# Side-chain changes in a minibinder for a TfoX N-terminal domain-containing protein

The starting design is a helical minibinder of 69 residues, set against a TfoX N-terminal domain-containing protein from Bradyrhizobium.

Starting design: HGAYTEIGQLIWKVQFMLEKGGLSKKEKKEVAKNLKRLEKLVKRMGNKELKANIKENIKIMKKKFKKMQ

Target, which may be one domain of the full protein: MAWTKSPQSLIDLFDKSVPSGANISRRKMFGYPAAFANGNLFIGLHQNDFVMRLSEKDRARFTTEFGERTFEPMKGRPMREYVRLPEELLADADKRAFWINLSLQYAEAIAPNATSAKKKQPPRSMKRSRA

A model of the two together, with the target as the first chain:
């Protein structure tokens, strides 16, 4: 399968959708735009899809509202934490920002195994948010 | 095309393990093996811009992997 470039309109949409923050970085993954919080991927493009990482709870909510949209770049290997945004979210900036913010919060709550990209911020989160 | 498919599969296999964390010794060996295979395949890519980006991403994945060891 050849590498397939994302549509420019989707690239532009991604660029304006990435939140601002000192812990947020952007780089291309496999030629596709992606954004990371504390070194943890939370949103990115893959071919024609805008994908987003969510906690298990928020994924269940997402599925209830938008249906089964688990990101599955390799058939038979779903990336269980990642969903593909439906057209409704691509078209609605406020709704998209709401869900991307949940994605960002989840990625920020994941402690890096190496703890190297962190901001030395392990207060009360160690008790519940080991996400 | 087979090489590009395998490159994509290796990227997702490694990324999955790095996101999952808590890797066993067997899983760490698998990640290391997949990273080596990925580097070998990327050298044969003809698309200069994509090749350079994937090499950069491999460097980042290797750095994250080192921090997990």
């Amino acid at each position: 399968m050849a590498w397939t470039k994302s549509p420019q309109s989707l690239i532009d949409l991604f660029d304006k959708s990435v939140p601002s923050g000192a812990n947020i970085s952007r780089r291309k993954m496999f030629g596709y735009p992606a954004a990371f919080a504390n070194g943890n991927l939370f949103i990115g493009l893959h071919q024609n899809d805008f994908v987003m990482r969510l906690s298990e709870k928020d994924r269940a909510r997402f599925t209830t509202e938008f249906g089964e949209r688990t990101f599955e770049p390799m058939k038979g290997r779903p990336m269980r934490e990642y969903v593909r945004l439906p057209e409704e979210l691509l078209a609605d900036a406020d709704k998209r920002a709401f869900w991307i913010n949940l994605s960002l919060q989840y990625a920020e709550a994941i402690a890096p195994n190496a703890t190297s990209a962190k901001k030395k911020q392990p207060p009360r989160s160690m008790k519940r948010s080991r996400a | 095309h087979g090489a590009y498919t395998e490159i994509g599969q290796l990227i997702w296999k490694v990324q999955f393990m790095l996101e999952k964390g808590g890797l066993s010794k067997k899983e760490k060996k698998e990640v290391a093996k997949n990273l080596k295979r990925l580097e070998k395949l990327v050298k044969r890519m003809g698309n200069k811009e994509l090749k350079a980006n994937i090499k950069e991403n491999i460097k980042i994945m290797k750095k994250k992997f080192k921090k997990m060891q």

The binder meets the target with its first and third helices. On helix 1, W12 lies against target H46, F71, P73 and M79. Around it, Q9 and K13 touch target M74, F16 touches target M79, and I11 rests on target F30. On helix 3, L50 meets target W3 and I54 meets target F30, while N53 and N57 form hydrogen bonds to the target backbone in the stretch from K28 to G31.

Every structure and binding outcome here comes from computation, not measurement. Each variant is compared with the baseline, meaning the best design so far.

1. How does N53E alter the interaction between binder and target? The predicted interaction is diminished, and the starting design remains the baseline. On helix 3, N53 hydrogen-bonds to the backbone of target K28, F30 and G31. Glutamate trades these bonds for a salt bridge with target K28, and the binder shifts. An asparagine amide can both donate and accept hydrogen bonds, whereas a carboxylate only accepts, which probably makes it a poorer partner for this backbone.

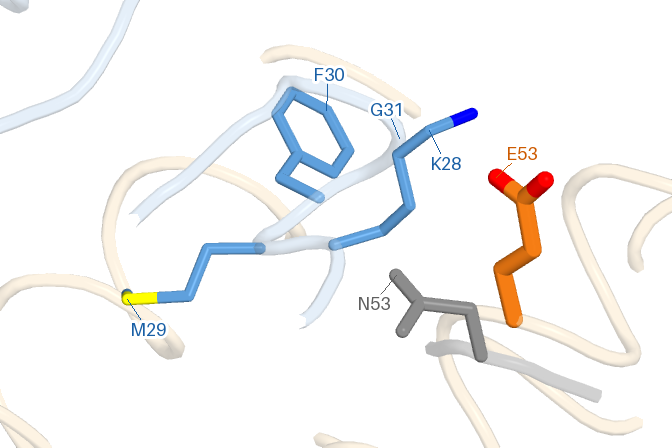
N53E, with the old side chain in gray, the new one in orange, and target K28, M29, F30 and G31 in blue. The close-ups each come from a single predicted structure, whose polar contacts are dashed; the text follows the consensus of the predictions, so the two can differ.

2. Does Y4F raise binding? It doesn't; predicted binding is about flat, and the change is not kept. Y4, early in helix 1, only grazes target M1, A2 and W3. With phenylalanine the binder moves somewhat, and the ring finds no lasting partner. The tyrosine hydroxyl seems to contribute little in this baseline.

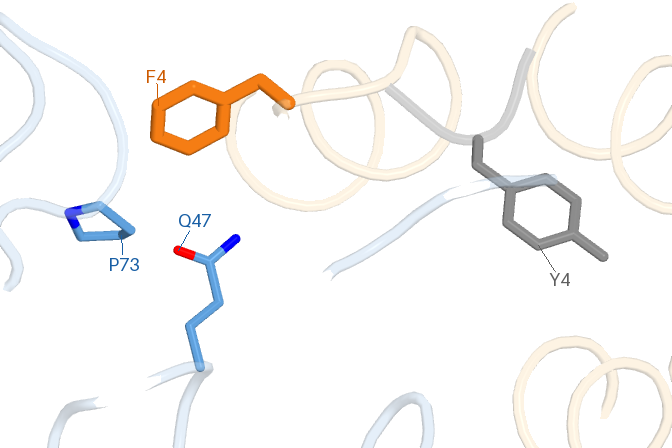
Y4F near target Q47 and P73, with the old binder overlaid on the new pose.

3. Is binding to the target enhanced by T5L+N53Y? No, it is predicted to be greatly diminished, and the baseline stands. T5 on helix 1 has only a faint contact with target M1, while N53 holds the target backbone. The variant cannot be placed reliably on the target, so there are no new contacts to interpret. Replacing a compact amide with a bulky ring is a plausible cause, though the two changes are not separated.

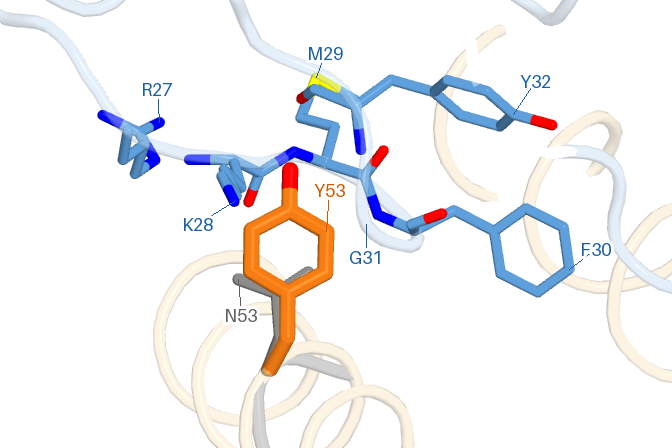
N53Y, with the variant overlaid on the earlier pose beside target R27 through Y32.

4. Could you tell me whether E19Q improves affinity for the target? Yes, predicted affinity improves, and this variant becomes the baseline. E19 on helix 1 hardly reaches target R53 and Y82. Glutamine settles against target N40, L41 and R53 and hydrogen-bonds to the L41 backbone, while its own backbone bonds to R53. A neutral amide that can donate a hydrogen bond appears to suit this site. The binder also resettles, bringing Y4 onto target F30 and T5 and E6 onto target M74, and taking W12 off target P73.

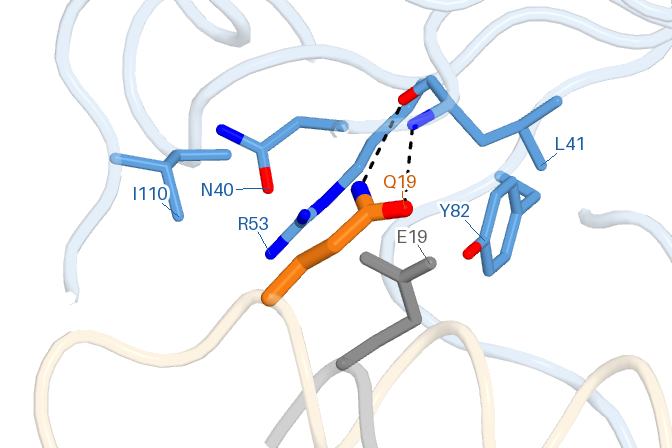
E19Q among target N40, L41, R53, Y82 and I110.

5. Weaker or stronger: the binder with I54V? Neither, by prediction, so isoleucine stays. Both branched side chains reach target F30 from helix 3, which suggests that isoleucine's extra carbon is dispensable. The hydrogen bond from binder W12 to target H46 disappears without evident cost.

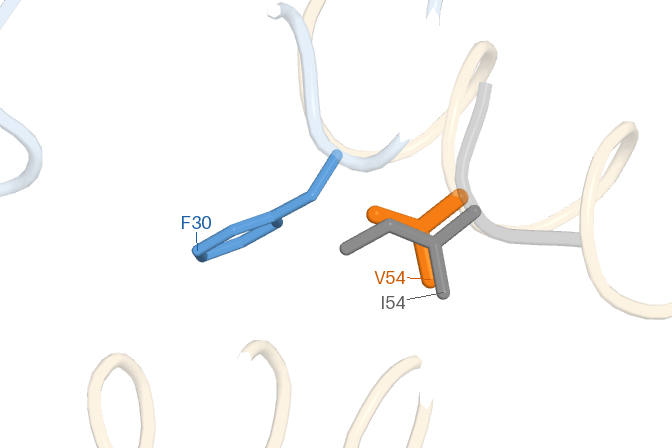
I54V beside target F30.

6. Is I11M good or bad news for binding? The prediction is bad news, and the change is dropped. In the baseline, I11 on helix 1 touches both M29 and F30 of the target, but methionine keeps only F30. The binder shifts, losing the packing of Y4, T5 and E6 while gaining contacts through W12, K13 and F16. The branched isoleucine may seat this helix better than a flexible chain does.

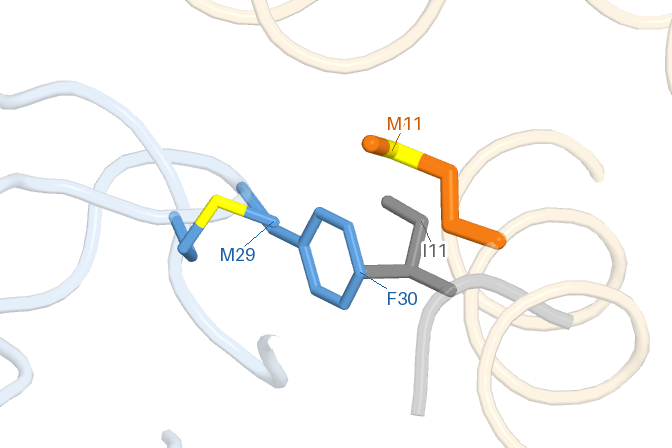
I11M beside target M29 and F30.

7. What does Q9Y do to the interaction? The predicted interaction is greatly enhanced, and Q9Y joins E19Q in the baseline. Q9 on helix 1 touches target M74 and hydrogen-bonds to its backbone. Tyrosine gives up that bond but spreads across M74, R77 and M79 in the target loop, and binder F16 gains contact with target R53. A broad ring likely suits this surface, where two methionines and the long arm of an arginine can close against it.

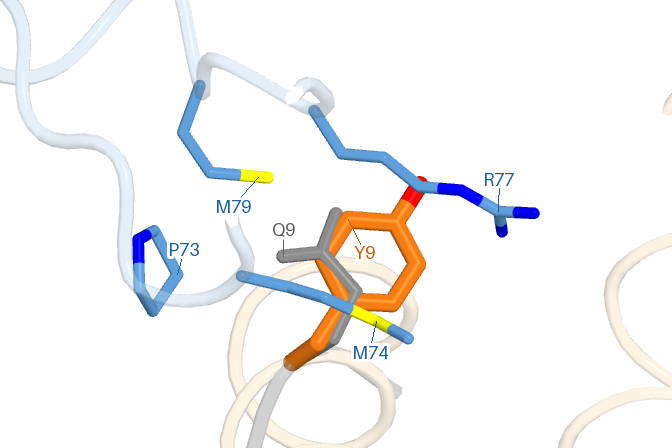
Q9Y with target P73, M74, R77 and M79.

8. Does W12Y+F16A raise binding? It doesn't; it lowers predicted binding, and neither change is kept. In the middle of helix 1, W12 now sits among target M29, L41, G44, V51, F71 and Y82 and hydrogen-bonds to H46. Tyrosine retains that bond and touches target M29, H46, F71 and M79, but loses L41, G44, V51 and Y82. One turn along, F16 lies against target R53, E81 and Y82, whereas alanine just brushes Y82. Lost packing probably explains the decline, but either position could be responsible.

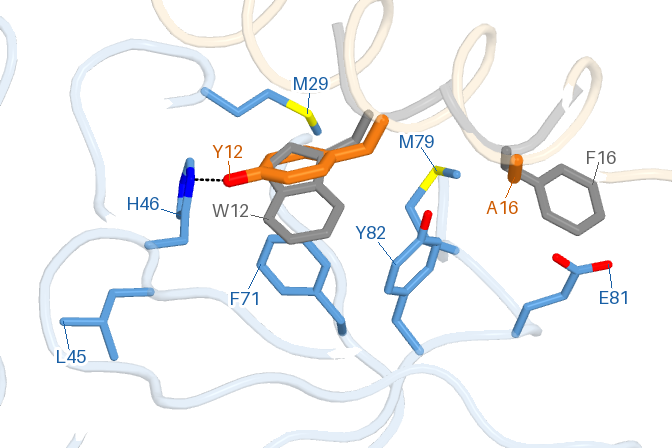
W12Y+F16A with target M29, H46, F71, M79, E81 and Y82.

9. Is binding enhanced by E6P+W12V? No, modelled binding is sharply diminished, and the baseline holds. The binder adopts a different pose, in which V12 lies against target P73, M74 and R77, outside the tryptophan's pocket. Position 6 is marginal in both designs, skimming target M74 as glutamate and M1 as proline. Valine is probably too small for the pocket, and proline may also disturb helix 1 because it cannot donate a backbone hydrogen bond.

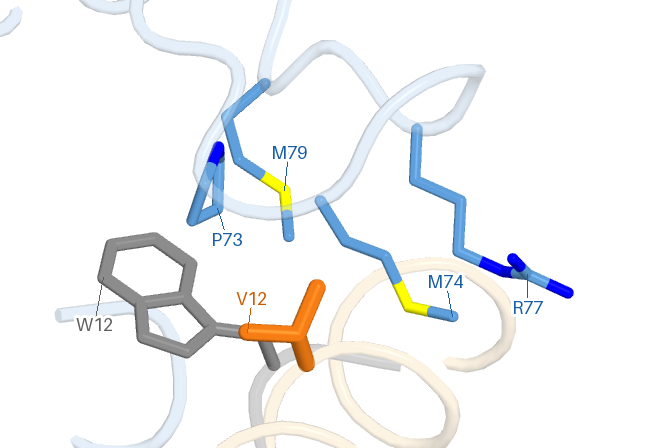
W12V near target P73, M74, R77 and M79, with the old binder overlaid on the new pose.

10. Would you tell me whether F16S+K64R improves affinity? Yes, computed affinity improves, and both changes enter the baseline. Serine gives up the ring's contact with target R53, stays against Y82 and forms a hydrogen bond to E81. On helix 3, arginine preserves the lysine's hydrogen bond to target N40 and adds one to the G39 backbone. Binder W12 also picks up target M79. Both new side chains seem well matched to polar partners, and neither can be credited alone.

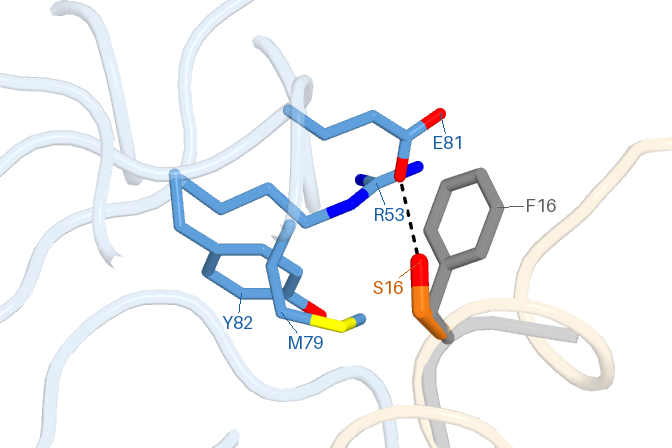
F16S with target R53, M79, E81 and Y82.

11. Weaker or stronger: the binder with G8V+Q19M? Much weaker in the prediction, so both changes are set aside. G8 on helix 1 scarcely meets target F30, while valine presses against F30, H46 and P73. Methionine at 19 stays beside target N40 and L41 but loses the hydrogen bond to the L41 backbone. Bonds from binder W12 to target H46 and from binder N57 to the target F30 backbone also go, though N57 gains one to target R27. Crowding at 8 and the missing amide at 19 may both contribute.

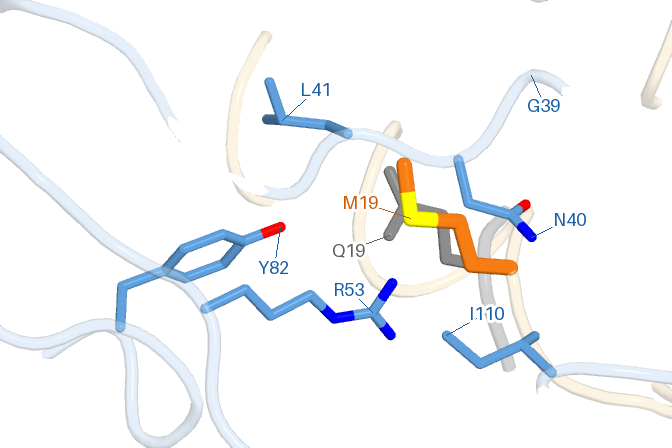
Q19M among target G39, N40, L41, R53 and Y82.

12. May I ask whether G8F is good or bad news for binding? It is predicted to be bad news, and glycine stays. Where glycine offers almost no contact, the ring reaches target F30, Y32, H46, F71 and P73. However, binder W12 loses target M29 and its bond to H46, and binder N57 again exchanges the target F30 backbone for R27. Similar disturbances accompany valine, suggesting that a side chain here adds contacts at the expense of the surrounding fit.

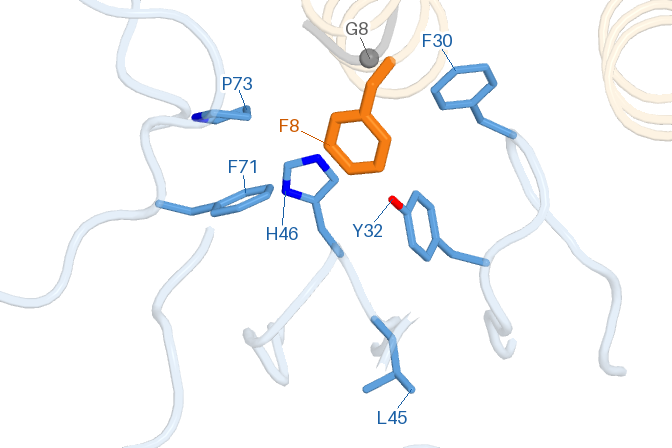
G8F among target F30, Y32, H46, F71 and P73.

13. How does K13A alter the interaction? It leaves the predicted interaction essentially unaltered, and the baseline keeps lysine. K13 on helix 1 leans on target M79, which alanine hardly reaches. That contact appears expendable, perhaps because binder Y9 and W12 already cover the same methionine.

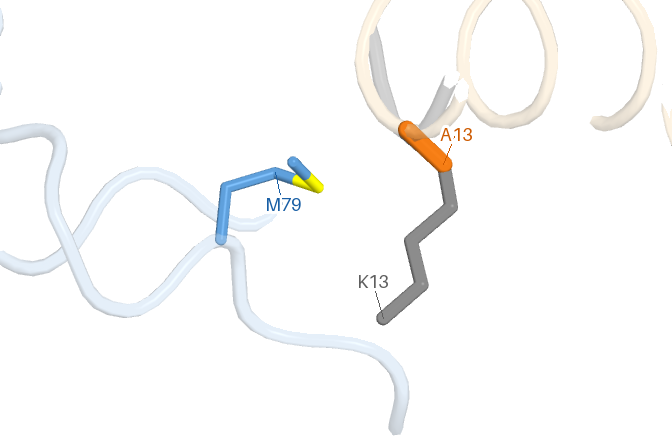
K13A beside target M79.

14. Does H1D+I7V raise binding? It doesn't; computed binding is about level, and neither change is carried forward. H1, at the binder's tip, has no stable partner, and aspartate there only brushes target A2. On helix 1, valine maintains the contact that I7 makes with target F30. The interface changes little, in keeping with the outcome.

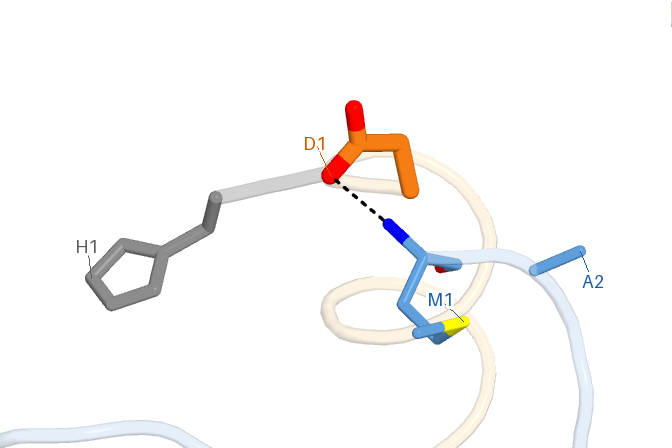
H1D near target M1 and A2, with the old binder overlaid on the new pose.

15. Is binding enhanced by Y4D+R64F? No, it is expected to be diminished, and the baseline is unchanged. Y4 now lies against target A2, W3 and F30. Aspartate keeps the first two and bonds to the W3 backbone, but loses F30. Phenylalanine at 64 touches target N113 and cannot make the arginine's hydrogen bonds to target G39 and N40. Either loss, or both, could account for the result.

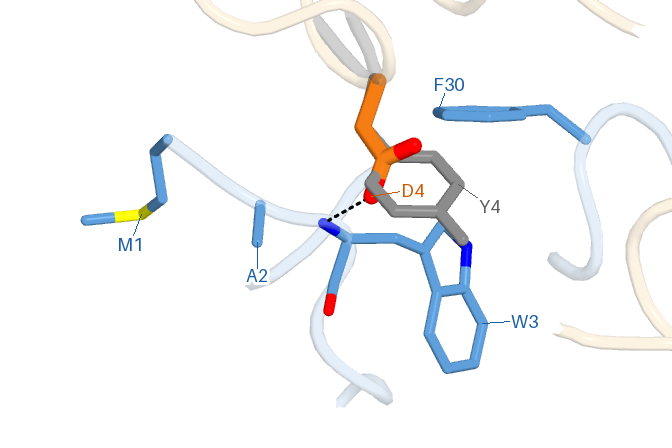
Y4D with target M1, A2, W3 and F30.

16. Could you say whether Y9I improves affinity? No, predicted affinity drops, and tyrosine is retained. Isoleucine still meets target M74 and R77 but misses M79, as the original glutamine does. Binder W12 also loses its bond to target H46, and binder S16 loses target Y82, although Q19 gains contacts with target R53 and Y82. Hydrophobic character alone seems insufficient at position 9, where the ring's reach probably matters.

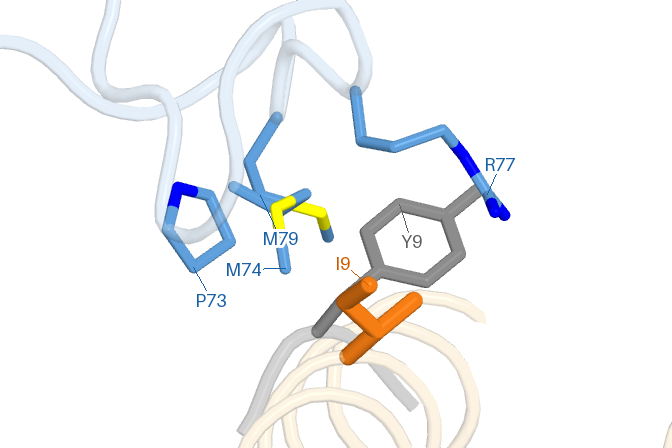
Y9I with target P73, M74, R77 and M79.

17. Weaker or stronger: the present baseline with I54V? Neither, as far as the prediction shows, and isoleucine remains. Valine again preserves the contact with target F30, so this position tolerates the smaller side chain in both settings.

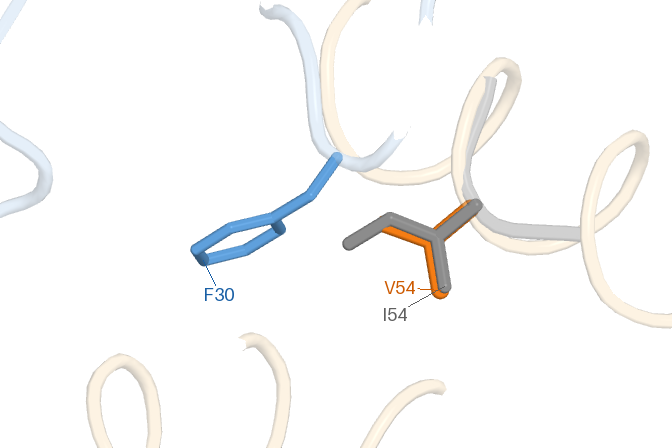
I54V next to target F30.

The best design overall is variant 10, which carries Q9Y+F16S+E19Q+K64R and is predicted to bind far better than the start, with a confidently modelled interface.

Final design: HGAYTEIGYLIWKVQSMLQKGGLSKKEKKEVAKNLKRLEKLVKRMGNKELKANIKENIKIMKKRFKKMQ

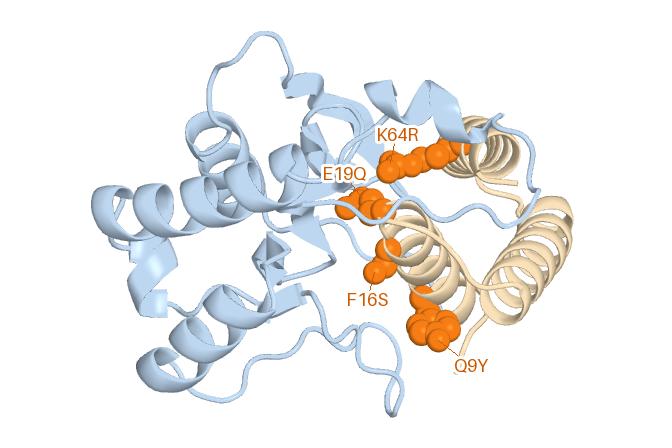
The final complex, with the target in pale blue, the binder in pale orange, and the side chains that differ from the start as orange spheres.

Against this target, the predictions favor an aromatic and hydrophobic center on helix 1. Tyrosine at 9 spans target M74, R77 and M79, and isoleucine at 11 covers target M29 and F30. Tryptophan at 12 fills the pocket lined by target M29, L41, V51, F71 and Y82, although its replacements are seen only in paired changes. Glycine at 8 appears to leave the room this arrangement needs.

Around that center, the predictions favor side chains that hydrogen-bond to the target backbone: glutamine at 19 for target L41, and asparagine at 53 for target K28, F30 and G31. Binder N57 bonds to the same stretch but is never varied. Serine at 16 and arginine at 64 are favored as a pair, the first reaching target E81 and the second target G39 and N40. Binder positions 1, 7, 13 and 54 tolerate the changes tried.

The predictions argue against bulk at 8, glutamate in place of the amides at 19 and 53, methionine at 11 and, less certainly, a smaller residue at 12. An added salt bridge or a larger contact patch does not by itself improve predicted binding when it disturbs the hydrogen bonds and packing already in place.